# A minibinder for nucleoside 2-deoxyribosyltransferase

A tyrosine near the end of the target chain offers a binder both an aromatic ring and a hydrogen-bonding partner. It lies on a largely helical surface of nucleoside 2-deoxyribosyltransferase from unclassified Chloroflexota, addressed here by a 67-residue minibinder. All structures and binding changes are computed predictions, not laboratory observations.

Target sequence: MRLYIAGPLFTPYHRAFHSENVRRLREAGHKCFVPQEQEHNKQREAIRQAGGAPSEGFDVRLAEAVFEVDMIGVRGANAVVALLDDPDVSSGTSCEMGIFYELALHNPAKKGILGILTDERPRLRDAGGVGESINFFTLGCVLKRGAIYPSVEGVIEHLARWQEELEREGVLREGSEDDALSQYFR

Starting binder: GEVWNVPLVLPDEDGEDKAFVFVTVTIDDDGNETFKIRYIANGEEKEPSPAMREQIIKFARKVVASL

In silico complex, binder last:
Amino acid sequence: MRLYIAGPLFTPYHRAFHSENVRRLREAGHKCFVPQEQEHNKQREAIRQAGGAPSEGFDVRLAEAVFEVDMIGVRGANAVVALLDDPDVSSGTSCEMGIFYELALHNPAKKGILGILTDERPRLRDAGGVGESINFFTLGCVLKRGAIYPSVEGVIEHLARWQEELEREGVLREGSEDDALSQYFR
Amino acid sequence: GEVWNVPLVLPDEDGEDKAFVFVTVTIDDDGNETFKIRYIANGEEKEPSPAMREQIIKFARKVVASL
């Protein structure tokens, strides 16, 4: 299946955890769109480290290119796998999940969103009965058409069931379509 | 009409590492396609050859058809 990999990548620990989860998902036969592996995202990071934009209106044009490449990932995916280990789900991740949820309502080749949540701190914060640990709308996008697992193991098992459903329904397209999207989904 | 934007990365024609390409596909109400291509290599915007332009258009069409 084609998977959109969502969630925070700003710390070495998040990056290492994503890399291991993606490795296991690829070993299970899935093609993954990983935003940080996309060349436009790497170019954005390189410019940030250099302290500015290299040309007039470059920040706007690069932001547009990053958005459009990520939208190819969201539109091209059969499912989203989201890392939820963050104090709050980022606004970008939440937007991607909301867009994918709506697309999945109208496209039988799209199943839903699977979350990975290993961080116990959200549950400990809620033990006092104050506030929500995950935004209820964001949580709804996952739970209505998917599930949350403590590890990628449960995600792999769930994806195996979804893949079997897609194959049985004749809507999983591999080969020539994978070739067209192979720059984005590896 | 529809507008699709397809950012992609290709090997540059001159053997450089990468060309960053941004294709805008416009489909009018009659179904006619038009293509605007921005081709950037070595930090410099340039015009791709007719052969490279043809390859870029074919790729962009396949991406749009896959979405």
């Amino acid at each position: 299946m084609r998977l959109y990999i969502a969630g925070p990548l700003f710390t070495p620990y998040h990056r290492a955890f994503h890399s291991e989860n993606v490795r296991r998902l690829r070993e299970a036969g899935h093609k993954c769109f990983v935003p940080q592996e996309q060349e436009h995202n790497k170019q954005r990071e390189a410019i940030r480290q250099a302290g500015g934009a290299p040309s007039e209106g470059f920040d706007v044009r690069l932001a547009e290119a990053v958005f459009e490449v990520d939208m190819i990932g969201v539109r091209g995916a059969n499912a989203v796998v989201a890392l939820l280990d963050d104090p709050d789900v980022s606004s970008g991740t939440s937007c991607e999940m909301g867009i994918f949820y709506e697309l999945a309502l109208h496209n039988p080749a799209k199943k839903g969103i699977l979350g990975i949540l290993t961080d116990e701190r959200p549950r400990l914060r809620d033990a006092g009965g104050v506030g929500e640990s995950i935004n209820f709308f964001t949580l709804g996008c996952v739970l209505k058409r998917g599930a949350i697992y403590p590890s990628v193991e449960g995600v792999i098992e769930h994806l195996a069931r979804w893949q079997e459903e897609l194959e049985r329904e004749g809507v999983l397209r591999e080969g020539s379509e994978d070739d067209a999207l192979s720059q984005y989904f590896r | 009409g529809e507008v699709w934007n397809v950012p992609l990365v290709l090997p540059d024609e001159d053997g450089e590492d990468k060309a960053f390409v941004f294709v805008t596909v416009t489909i009018d109400d009659d179904g006619n396609e038009t293509f605007k291509i921005r081709y950037i290599a070595n930090g410099e915007e340039k015009e791709p050859s007719p052969a490279m332009r043809e390859q870029i258009i074919k790729f962009a069409r396949k991406v749009v058809a896959s979405l």

The binder meets the target with three strands and a helix. Throughout, mutated residues belong to the binder, and their contact partners to the target.

## P7K, K18Y and K62V

Pro7, in the first strand, rests against Ala65, Glu68 and Val69, and its backbone hydrogen-bonds to Tyr184. Lys18, in the second strand, forms a salt bridge with Glu39, while helical Lys62 grazes Ala180.

For this candidate, predicted association is strongly disfavored relative to the starting design. No reliable pose emerges. Lysine may fit poorly in proline's compact site, and tyrosine cannot preserve the salt bridge.

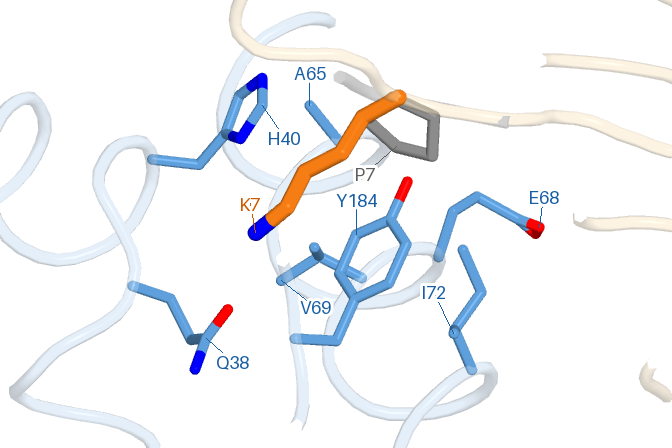
P7K laid onto the earlier pose near target Ala65, Glu68, Val69 and Tyr184, with the old side chain gray, the new one orange and target residues blue. These views use one predicted model apiece and draw its polar contacts as dashes; the text follows the consensus of the predictions, so the two can differ.

## F59N and S66A

In the helix, Phe59 brushes Ala180 and Gln183, and Ser66 lies against Leu181.

Predicted binding improves, and both mutations are carried forward. Asn59 has no persistent contact, while Ala66 meets Glu177 as well as Leu181. Alanine plausibly helps by favoring the helix and presenting a methyl group to leucine, although its contribution is not isolated.

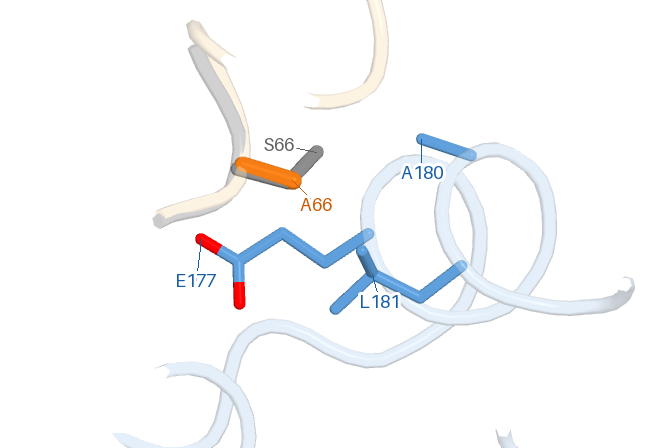
S66A beside target Glu177, Ala180 and Leu181.

## L8I and R38L

Leu8, in the first strand, skims His40, Gln183 and Tyr184. Arg38, in the third, lies against Arg61 despite their shared positive charge.

With these mutations, the modelled complex weakens greatly and has no dependable pose. Removing a like-charge pair is thus no assurance of a gain. Arginine may suit this polar region, or isoleucine's branching may disturb the first strand's fit.

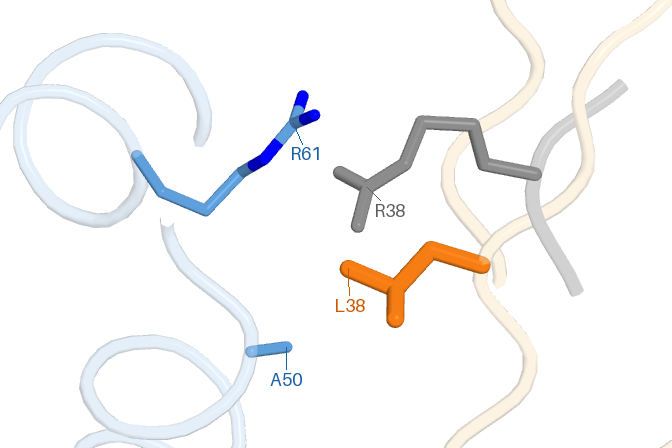
R38L near target Ala50 and Arg61.

## P7L and V9I

Pro7 now touches His40 alongside its original partners. Nearby, Val9 contacts Glu39 and makes a backbone hydrogen bond to Gln183.

In a word, the prediction is worse, and by a wide margin. The binder cannot be placed with confidence. Both replacements add bulk, which may push the strand away from its hydrogen-bonding partners.

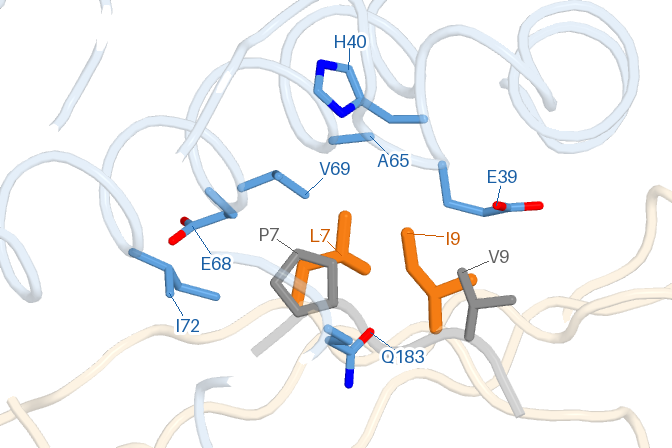
P7L and V9I among target Glu39, His40, Ala65, Glu68, Val69 and Gln183.

## F20W, N59M and K62R

Phe20, in the second strand, covers Glu39, His40 and Gln43. Asn59 has no regular partner, and Lys62 only just reaches Asp179 and Ala180.

These mutations appear to help computed binding, and all are kept. Trp20 retains the ring's partners and adds Phe58, Met59 brushes Gln183, and Arg62 settles against Ala180, although binder Lys18 stops packing against Glu39. The larger indole and guanidinium groups may both cover more surface.

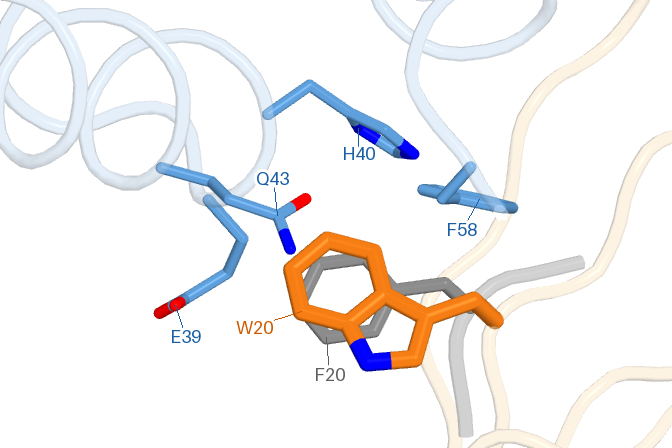
F20W with target Glu39, His40, Gln43 and Phe58.

## I40T and Q55K

Ile40, in the third strand, leans on Phe58. Gln55, in the helix, makes no lasting contact.

The predicted outcome is a gain of affinity, making this the best design so far. Neither new residue steadily touches the target, but salt bridges appear from binder Arg38 to target Glu64 and from binder Glu45 to target Arg61. The benefit may be indirect, through a small repositioning of the third strand and a loop.

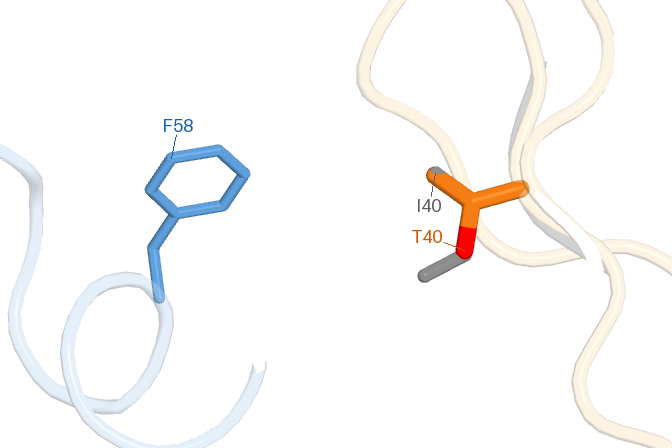
I40T beside target Phe58.

## F22Q and L67F

Phe22, in the second strand, spans Glu64, Ala65 and Glu68. Terminal Leu67 nestles among Ile72, Arg75 and Leu181.

Modelled association is heavily disfavored relative to the best design so far. Gln22 merely grazes Arg61 and Ala65, Phe67 loses Leu181, and binder Arg38 loses its salt bridge. Glutamine probably cannot replace a broad ring, while phenylalanine may be too rigid for leucine's niche.

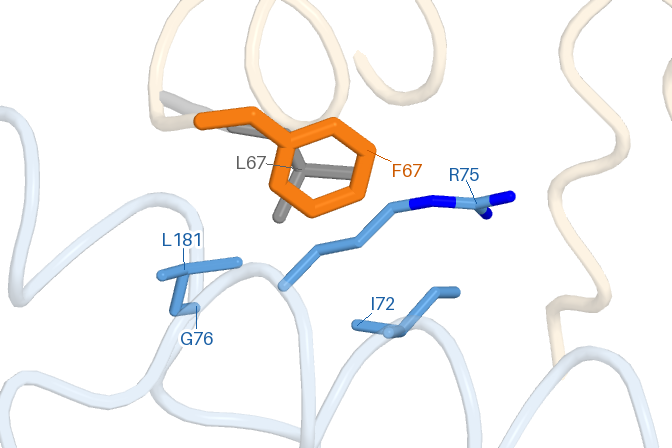
L67F among target Ile72, Arg75, Gly76 and Leu181.

## N5T and K18R

Asn5, in the first strand, touches and hydrogen-bonds to Glu68. Lys18 pairs with Glu39.

Predicted binding suffers severely. Arg18 preserves the salt bridge, but Thr5 touches Glu68 without the hydrogen bond. Binder Pro7 loses Ala65, and binder Phe22 trades Glu64 and Glu68 for His40. The longer reach of asparagine may help hold the sheet in position.

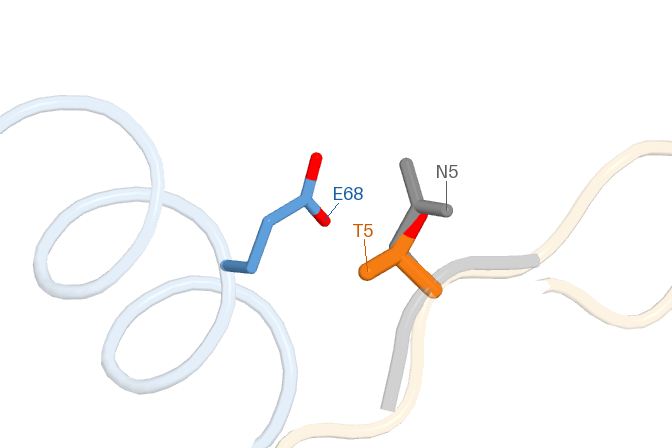
N5T beside target Glu68.

## P7T and V63R

Pro7 sits against Ala65, Glu68 and Val69, while helical Val63 contacts Leu181 and Tyr184.

Owing to this pair, the complex is expected to weaken sharply, and no trustworthy pose is found. Threonine may lack the shape and backbone restraint of proline, and arginine brings a long, charged chain to a largely nonpolar patch.

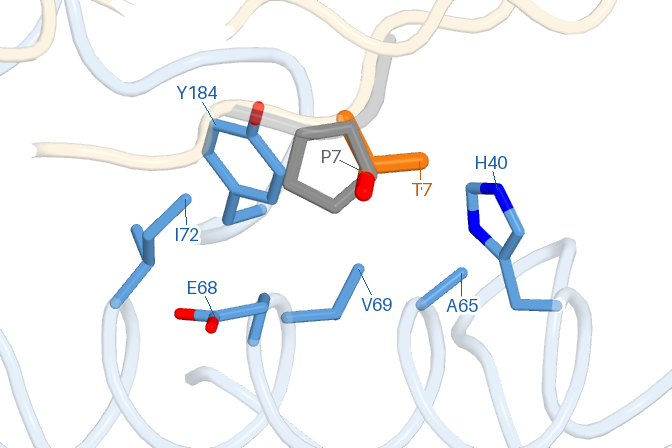
P7T laid onto the earlier pose near target Ala65, Glu68, Val69 and Tyr184.

## R38N, M59K and A66G

Arg38 lies along Arg61 and pairs with Glu64. Met59 brushes Gln183, and Ala66 meets Glu177 and Leu181.

The computed verdict is much worse. Asn38 keeps only Arg61, Lys59 has no stable partner, and Gly66 scarcely reaches Arg2 and Leu181. Binder Val9 also loses its hydrogen bond, and binder Arg62 its packing. A missing salt bridge and a more flexible helix end could both contribute.

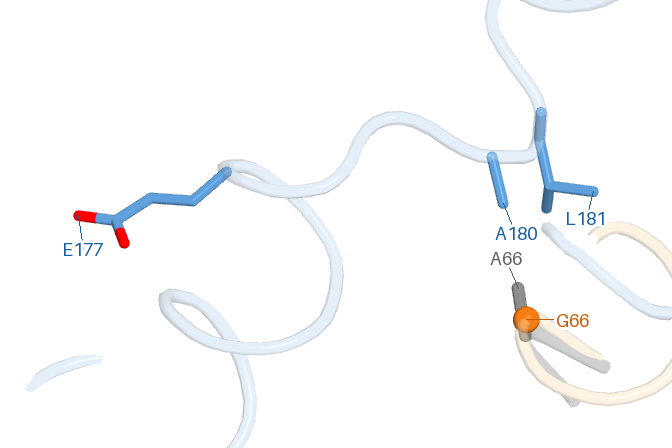
A66G near target Glu177, Ala180 and Leu181.

## E45L and L67W

Glu45, in a loop, pairs with Arg61. Leu67 contacts Ile72, Arg75 and Leu181.

These mutations appear to hurt modelled binding badly. Leu45 makes no steady contact, and binder Arg38 loses its salt bridge too. Trp67, like phenylalanine earlier, misses Leu181, suggesting that poor aromatic fit compounds the loss of charge pairing.

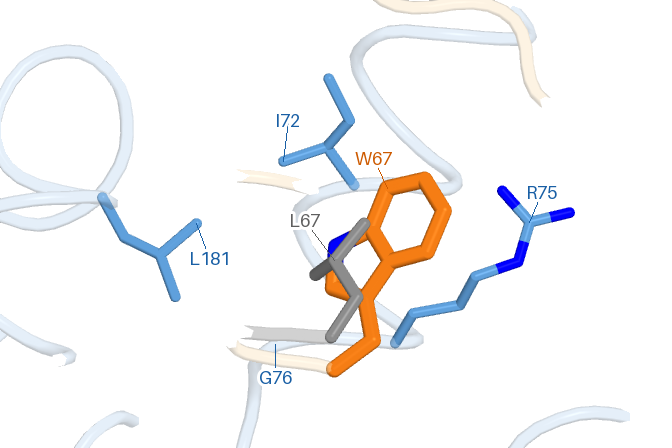
L67W among target Ile72, Arg75, Gly76 and Leu181.

## L8V and R62Q

Leu8 lightly touches His40, Gln183 and Tyr184, and Arg62 rests on Ala180.

The prediction is a large loss of affinity. Val8 keeps the same light contacts, Gln62 only grazes Ala180, and binder Pro7 exchanges Ala65 for Ile72. These modest shifts do not readily explain the size of the loss.

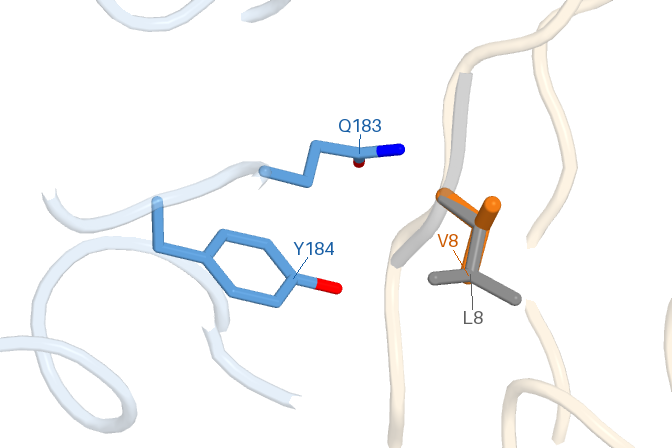
L8V beside target Gln183 and Tyr184.

## V6Q and F22I

Val6, in the first strand, skims Ile72 and Tyr184. Phe22 covers Glu64, Ala65 and Glu68.

Association is predicted to be far less favorable than for the best design so far, and the pose is unresolved. Isoleucine may not reproduce the ring's flat contact, though glutamine near nonpolar Ile72 could also be responsible.

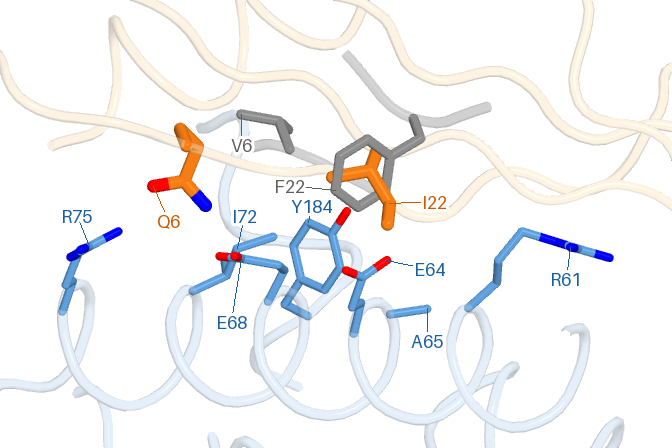
F22I and V6Q near target Glu64, Ala65, Glu68, Ile72 and Tyr184.

## V6M and L8N

Val6 and Leu8 flank binder Pro7 and make only glancing contacts, both including Tyr184.

Computed binding suffers greatly. Met6 packs against Ile72 and Asn8 hydrogen-bonds to Gln183, but binder Val9 loses its backbone bond to that glutamine, and binder Val63 loses Tyr184. The new contacts seem to displace more useful ones.

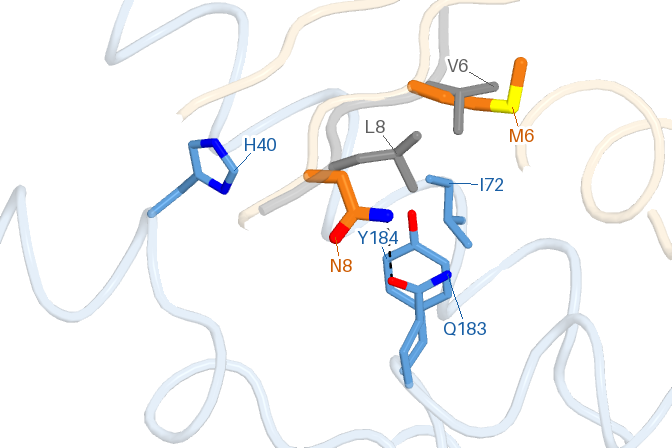
L8N and V6M with target His40, Ile72, Gln183 and Tyr184.

## V9A, F22Y and A66S

Val9 engages Glu39 and Gln183, Phe22 spans Glu64, Ala65 and Glu68, and Ala66 touches Glu177 and Leu181.

With these changes, the predicted complex weakens substantially. Ala9 retains both interactions, but Tyr22 loses Glu64 and Ser66 loses Glu177. The added hydroxyls may disturb packing, and fresh contacts from binder Pro7 to His40 and binder Lys18 to Glu39 do not compensate.

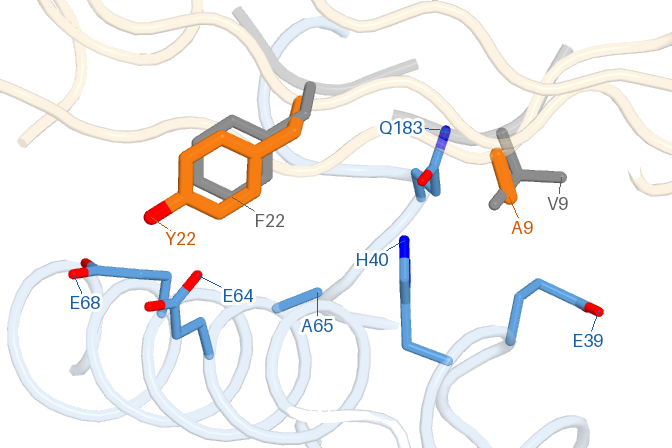
F22Y and V9A near target Glu39, Glu64, Ala65, Glu68 and Gln183.

## K18Q and V63Y

Lys18 supplies the salt bridge to Glu39, and Val63 sits against Leu181 and Tyr184.

In short, predicted binding is far worse, with no credible pose. Glutamine removes the complementary charge, and tyrosine, like arginine before it, may be too large for valine's place.

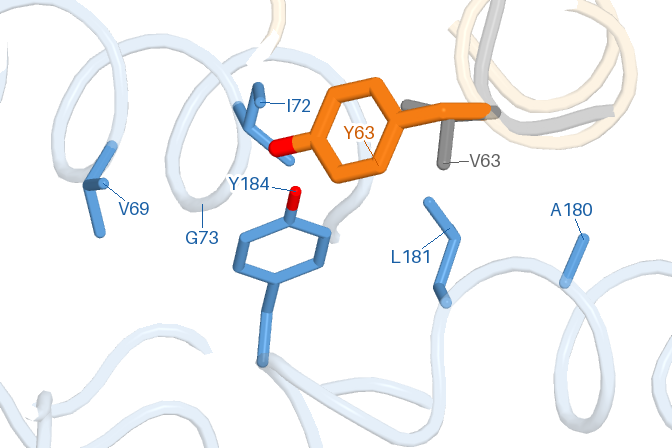
V63Y laid onto the earlier pose near target Val69, Ile72, Leu181 and Tyr184.

## The resulting design

The best design overall is the candidate that adds I40T and Q55K. It carries F20W, I40T, Q55K, F59M, K62R and S66A relative to the start, and is predicted to bind far better, with a confidently modelled interface.

Final binder: GEVWNVPLVLPDEDGEDKAWVFVTVTIDDDGNETFKIRYTANGEEKEPSPAMREKIIKMARRVVAAL

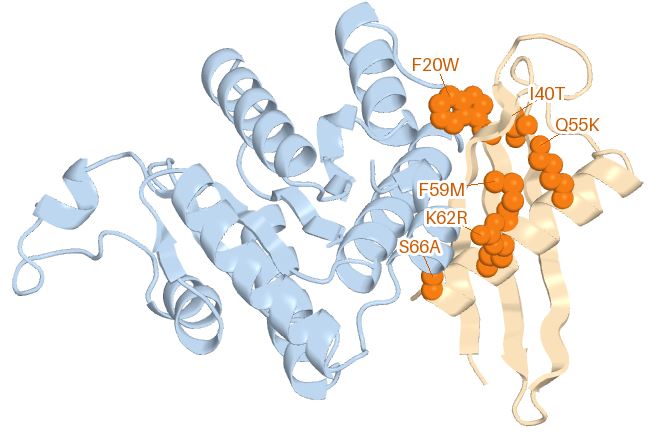
The final complex, with the target pale blue, the binder pale orange and side chains that differ from the start as orange spheres.

## What the target asks of a binder

Because every candidate combines mutations, preferences at single positions remain inferences. In the binder's first strand, the predictions favor Asn5 hydrogen-bonding to target Glu68, with compact Pro7 and Val9 making backbone bonds to target Tyr184 and Gln183. In the second, they favor aromatic surfaces: Trp20 over target Glu39, His40 and Gln43, and Phe22 over target Glu64, Ala65 and Glu68.

Around target Leu181, they favor modest aliphatic side chains, namely binder Val63, Ala66 and Leu67, with binder Arg62 against neighboring Ala180. Complementary charges complete the interface, pairing binder Lys18, Arg38 and Glu45 with target Glu39, Glu64 and Arg61, respectively.

The predictions argue against replacing binder Pro7 or Phe22, enlarging positions 63 or 67, or neutralizing those salt bridges. Even binder Val6 and Leu8 deserve caution, since a light contact does not show that a position is free to change.